# Fitting an antibody Fv to a bacterial phasin

A lone tryptophan is the only aromatic residue in this site on a bacterial phasin domain-containing protein. The rest is mostly helical, with many alanines and glycines, some larger aliphatic residues and scattered charges.

Target: MSGIDIDAIAGAMLAASKASLQQSWPKVKEYMSAEARKIALTFAQIETLKQQNKISETEAHVLFEMQKNASRAVLLAVKGMGMIAVEQAINAALGAVSEIVNGALGFALI

Starting Fv: VH: QVQLQESGPGLVKPSETLSVTCTVSGGSSSRSVDLYGWIRQPPGKGLEWIGSIFLSGRAYYNPSLKSRVTISVDTSKNQFSLKLSSVTAADTAVYYCARGPVTLDDAGSGSYWVIFDHWGQGTLVTVSS VL: DIQMTQSPSTLSASVGDSVTITCRASQSIDSDLAWYQQKPGKAPKLLIYKASNLYSGVPSRFSGSGSGTEFTLTISSLQPDDFATYYCQQSDELAFTFGQGTKLEIK

All structures and binding verdicts here come from computed predictions, not measurements. HC and LC mark the binder's heavy and light chains, each numbered sequentially, and each step is compared with the current lead.

## 1. LC E93I

LC E93, in CDR-L3, has no steady contact with the target. Changing it to isoleucine likely favors complex formation by a large margin, and this becomes the current lead.

LC I93 meets target A15, while HC F54 reaches target A12 and HC Y112 reaches target L14. The gain may owe less to isoleucine itself than to removing an acid from beside a nonpolar helix face.

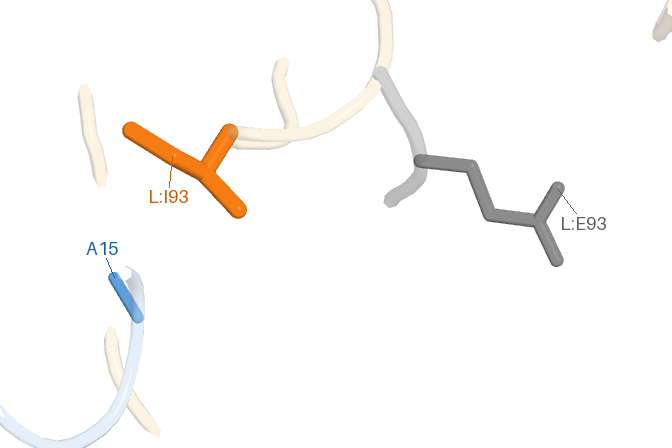
LC E93I near target A15, with the old binder overlaid on the new pose, the old side chain gray, the new one orange and the target blue. These views use one predicted model apiece and draw its polar contacts as dashes; the text follows the consensus of the predictions, so the two can differ.

## 2. HC S56W+R58K+G108R with LC D92E

HC S56 and R58 hydrogen-bond to the backbones of target G95 and A92, respectively. HC G108 grazes target E30, and LC D92 forms a salt bridge with target K18. Carrying these mutations, the binder is predicted to bind far worse than the current lead, so they are dropped.

No reliable pose emerges. Tryptophan could be too bulky so close to the target backbone, but the blame cannot be assigned.

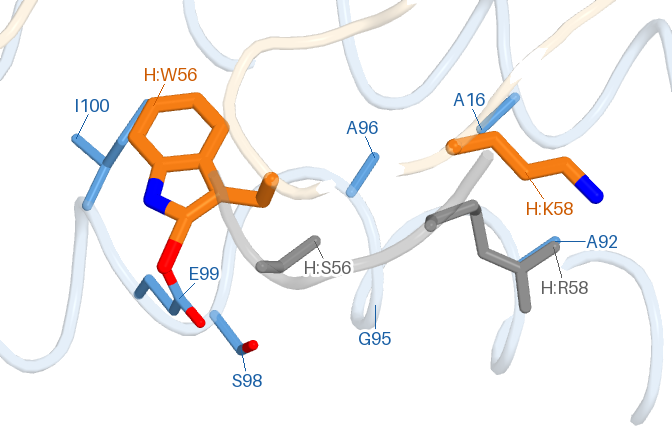
HC S56W+R58K with target A92, G95, A96 and nearby residues.

## 3. HC G110N

HC G110, in CDR-H3, lightly brushes target L14, W25, K29, E30 and S33. For predicted binding, asparagine here is very harmful, and the lead stands.

HC N110 gains a hydrogen bond to target E30, but HC A107 loses its backbone bond to target S33 and HC Y112 leaves target W25. The space probably suits only a small residue, so fitting the amide in displaces the loop.

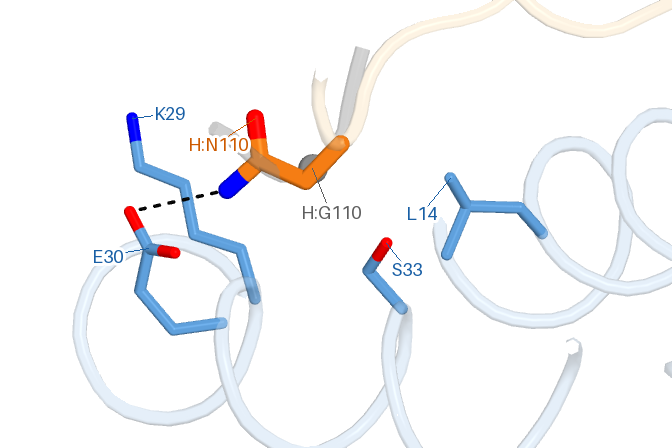
HC G110N among target L14, K29, E30 and S33.

## 4. HC R31Q+Y112I with LC D92F+L94M

HC R31 rests against target D5, and HC Y112 covers target L14, A15, K18 and W25. LC D92 pairs with target K18, while LC L94 touches target K18 and A19. With all four mutations applied, binding is presumably much reduced, and none is kept.

The complex cannot be modelled with confidence. Losing the broad tyrosine ring is one plausible cause, though the mutations cannot be separated here.

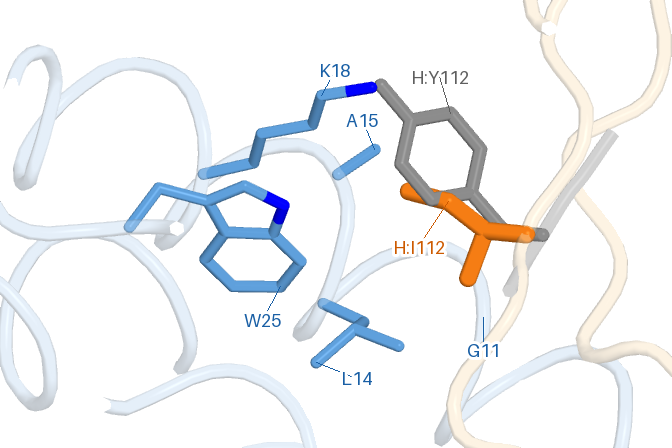
HC Y112I with target G11, L14, A15, K18 and W25.

## 5. HC L104Y

HC L104 lies against target D7, and their backbones share a hydrogen bond. Tyrosine here likely disfavors complex formation strongly, so leucine stays.

HC Y104 keeps that bond, spreads over target A10, G11, L14 and R37, and hydrogen-bonds to target S33. Across the site, however, HC F54 loses target A12 and A96, and HC S56 loses its bond to target G95. The large ring seems to win local contact at the cost of unseating CDR-H2.

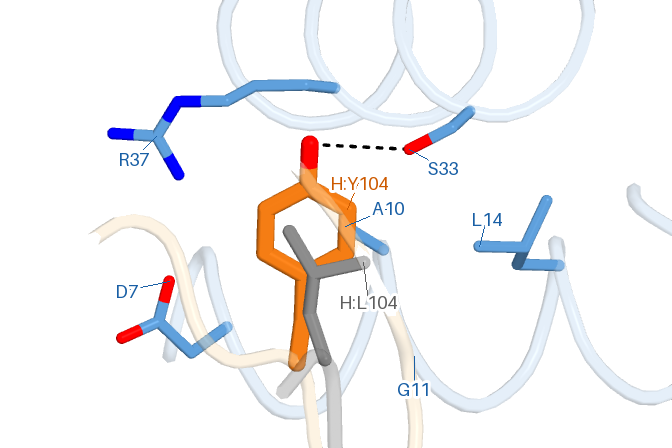
HC L104Y with target D7, A10, G11, L14, S33 and R37.

## 6. HC R58Q

HC R58, in CDR-H2, touches target A92 and hydrogen-bonds to its backbone. Carrying glutamine instead, the binder is expected to bind better, and it takes over as the current lead.

HC Q58 bonds to the backbones of target A92 and A96 and settles against G95 and A96. These small residues leave the backbone accessible but offer arginine no counter-charge, which probably makes a shorter, neutral amide the better fit.

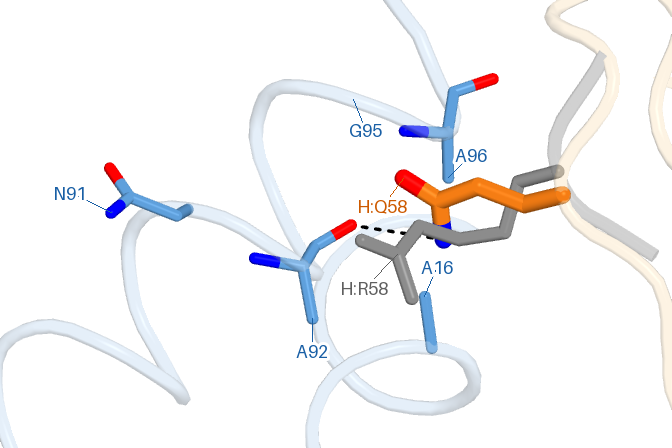
HC R58Q beside target N91, A92, G95 and A96.

## 7. LC D92Y

LC D92 still holds its salt bridge with target K18. For modelled binding, swapping it for tyrosine is harmful, and the lead is unchanged.

LC Y92 leans on target K18 and hydrogen-bonds to it through its own backbone. The charge pair is gone, as are the contacts of HC V33 with target I100 and HC F54 with target A12. In this background, the ring apparently does not repay those losses.

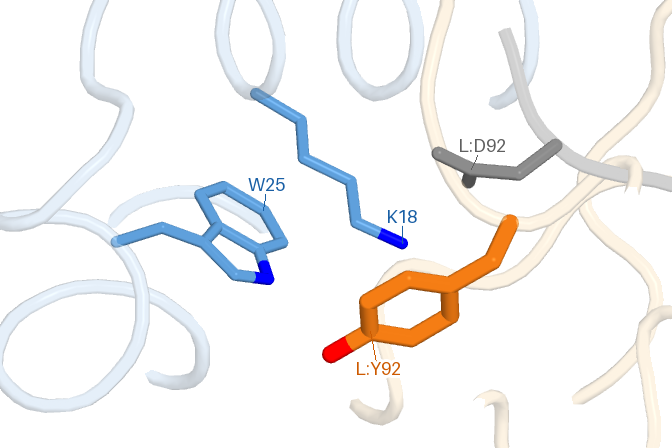
LC D92Y with target K18 and W25.

## 8. HC Y112F

HC Y112 lies across target L14, A15, K18 and W25. With phenylalanine in its place, binding is presumably reduced, so tyrosine is retained.

HC F112 keeps target L14, A15 and K18 but loses W25, and LC L94 slips off target K18. The missing hydroxyl may help position the ring, although no hydrogen bond from it to the target is evident.

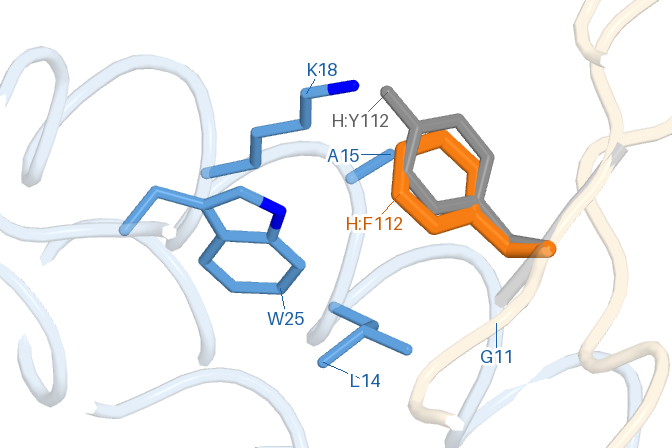
HC Y112F with target G11, L14, A15, K18 and W25.

## 9. HC D34Y+G110A+W113I with LC D92Y

HC D34 and W113 make no steady target contact in the current lead. HC G110 skims the patch around target K29, and LC D92 pairs with target K18. Together, these mutations likely favor complex formation, and all four go into the new lead.

HC A110 touches target K29, LC Y92 again engages target K18, and HC R31 gains a bond to the backbone of target G3. HC Y34 and I113 still make no steady contact, so any effect of theirs is probably indirect. Meanwhile, HC Q58 loses target A96, and HC D106 comes near the like-charged target D7.

Since LC D92Y alone is predicted to hurt, the HC mutations apparently offset it or change its setting. None can be credited individually.

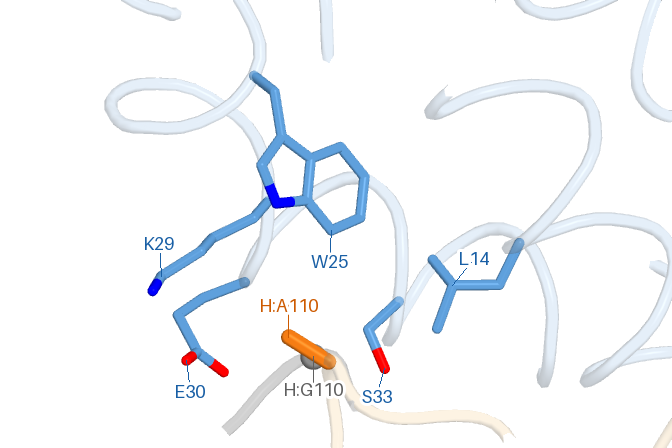
HC G110A with target L14, W25, K29, E30 and S33.

## 10. HC L104V

HC L104 now touches target D7, A10 and G11 and retains its backbone bond to D7. Carrying valine, the binder is predicted to bind about like the current lead, which stays in place.

HC V104 gives up target A10 and G11 but preserves the D7 contact and bond. Read alongside tyrosine, this suggests that extra side-chain coverage earns little here and too much bulk is costly.

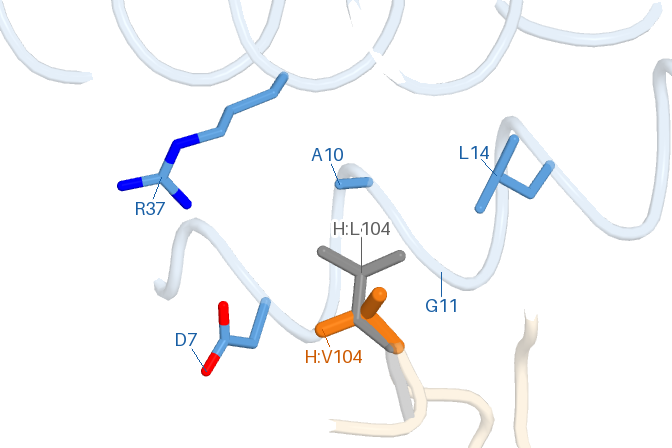
HC L104V near target D7, A10 and G11.

## 11. HC S32F

HC S32, in CDR-H1, makes only glancing contact with target A8 and I100. For predicted binding, phenylalanine here is essentially inconsequential and is not adopted.

HC F32 meets target D5, with which HC R31 gains a salt bridge and a backbone hydrogen bond. HC V33 loses target A8, so gains at the edge may be cancelled by poorer packing on the helix.

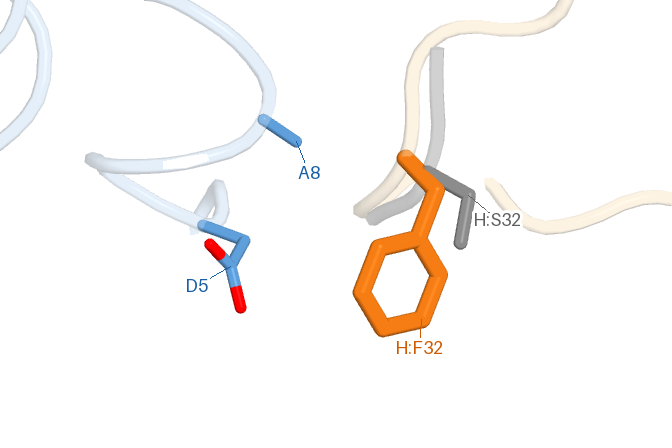
HC S32F with target D5 and A8.

## 12. LC I93G

In the current lead, LC I93 only grazes target K18. With glycine there, binding is presumably maintained at about the same level, and the lead keeps isoleucine.

LC G93 faintly touches target K18 and A19, and LC Y92 loses its backbone bond to K18. The side chain looks dispensable in this background, supporting the idea that step 1 mainly reflects removal of the glutamate.

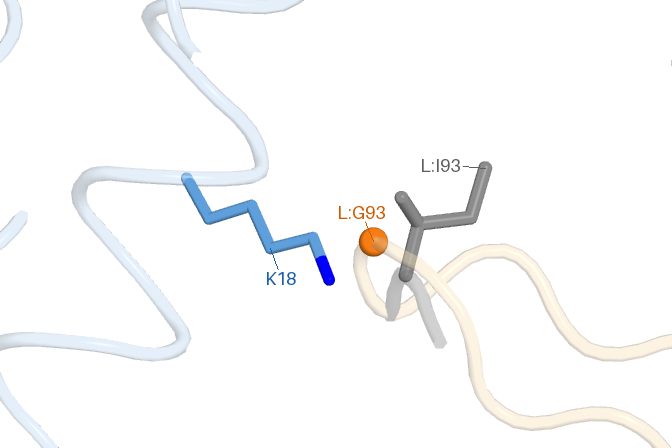
LC I93G beside target K18.

## 13. HC S56R+L104I+A110H+Y112I

HC S56 and L104 bond to the backbones of target G95 and D7, respectively. HC A110 touches target K29, and HC Y112 covers target G11, L14, A15 and K18. This combination likely disfavors complex formation heavily and is discarded.

There is no trustworthy pose to inspect. Crowding at HC 56 or 110 and loss of the HC 112 ring would all fit earlier steps, but none is isolated.

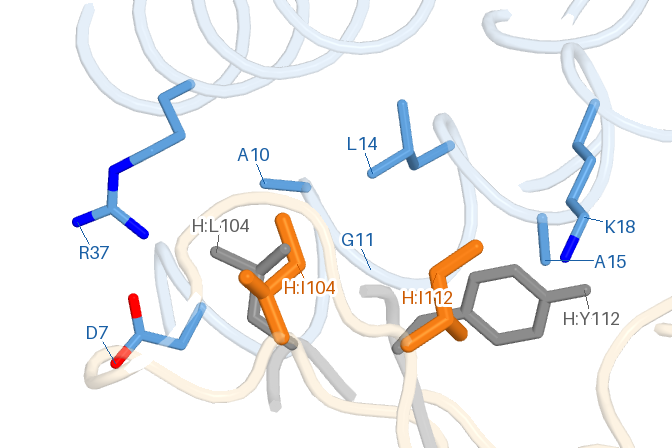
HC L104I+Y112I with target D7, A10, G11, L14, A15 and K18.

## 14. HC V33F

HC V33 nestles among target A8, I9, A12 and I100. Carrying phenylalanine there, the binder is expected to bind far worse, so valine stays.

HC F33 keeps those neighbors and adds target V97, but HC R31 loses target G3 and D5, and HC L55 loses target E99. The ring probably overfills this hydrophobic recess and pushes the surrounding loops away.

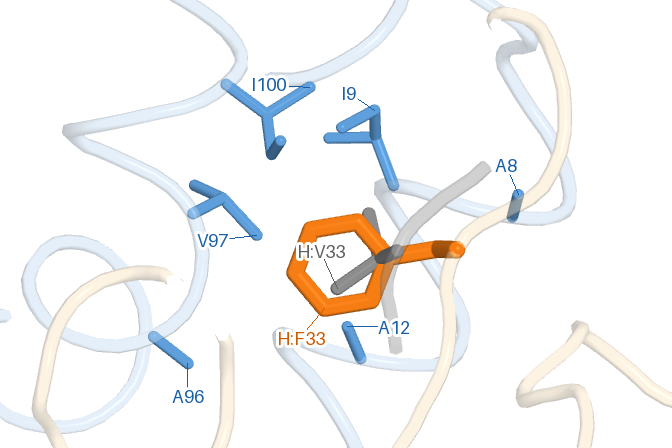
HC V33F among target A8, I9, A12, A96, V97 and I100.

## The overall best design

The lead from step 9 carries HC D34Y+R58Q+G110A+W113I and LC D92Y+E93I. It has a confidently modelled interface and is predicted to bind far better than the starting Fv.

Final Fv: VH: QVQLQESGPGLVKPSETLSVTCTVSGGSSSRSVYLYGWIRQPPGKGLEWIGSIFLSGQAYYNPSLKSRVTISVDTSKNQFSLKLSSVTAADTAVYYCARGPVTLDDAGSASYIVIFDHWGQGTLVTVSS VL: DIQMTQSPSTLSASVGDSVTITCRASQSIDSDLAWYQQKPGKAPKLLIYKASNLYSGVPSRFSGSGSGTEFTLTISSLQPDDFATYYCQQSYILAFTFGQGTKLEIK

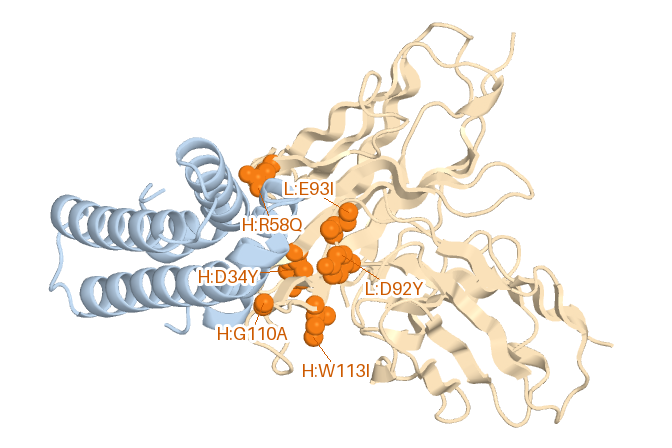
The whole final complex, with the target pale blue, the binder pale orange and side chains that differ from the start as orange spheres.

## What this target wants

The predictions favor compact side chains against the target's helices: valine at HC 33 between target A8, I9, A12 and I100, and leucine or valine at HC 104, with its backbone bonded to target D7. HC 110 appears to need glycine or alanine.

Along target A92 to A96, they favor neutral hydrogen bonding to the backbone, from HC Q58 and the retained S56, with HC F54 alongside. Over target L14, A15 and K18, HC 112 does better as tyrosine than as phenylalanine. LC 93 does well uncharged, while LC 92 depends on context, with tyrosine succeeding only alongside HC mutations.

The things to avoid are glutamate at LC 93, aromatic rings at HC 33 or 104, and asparagine at HC 110. Those three HC substitutions all add local contacts, yet the models show the interface loosening elsewhere.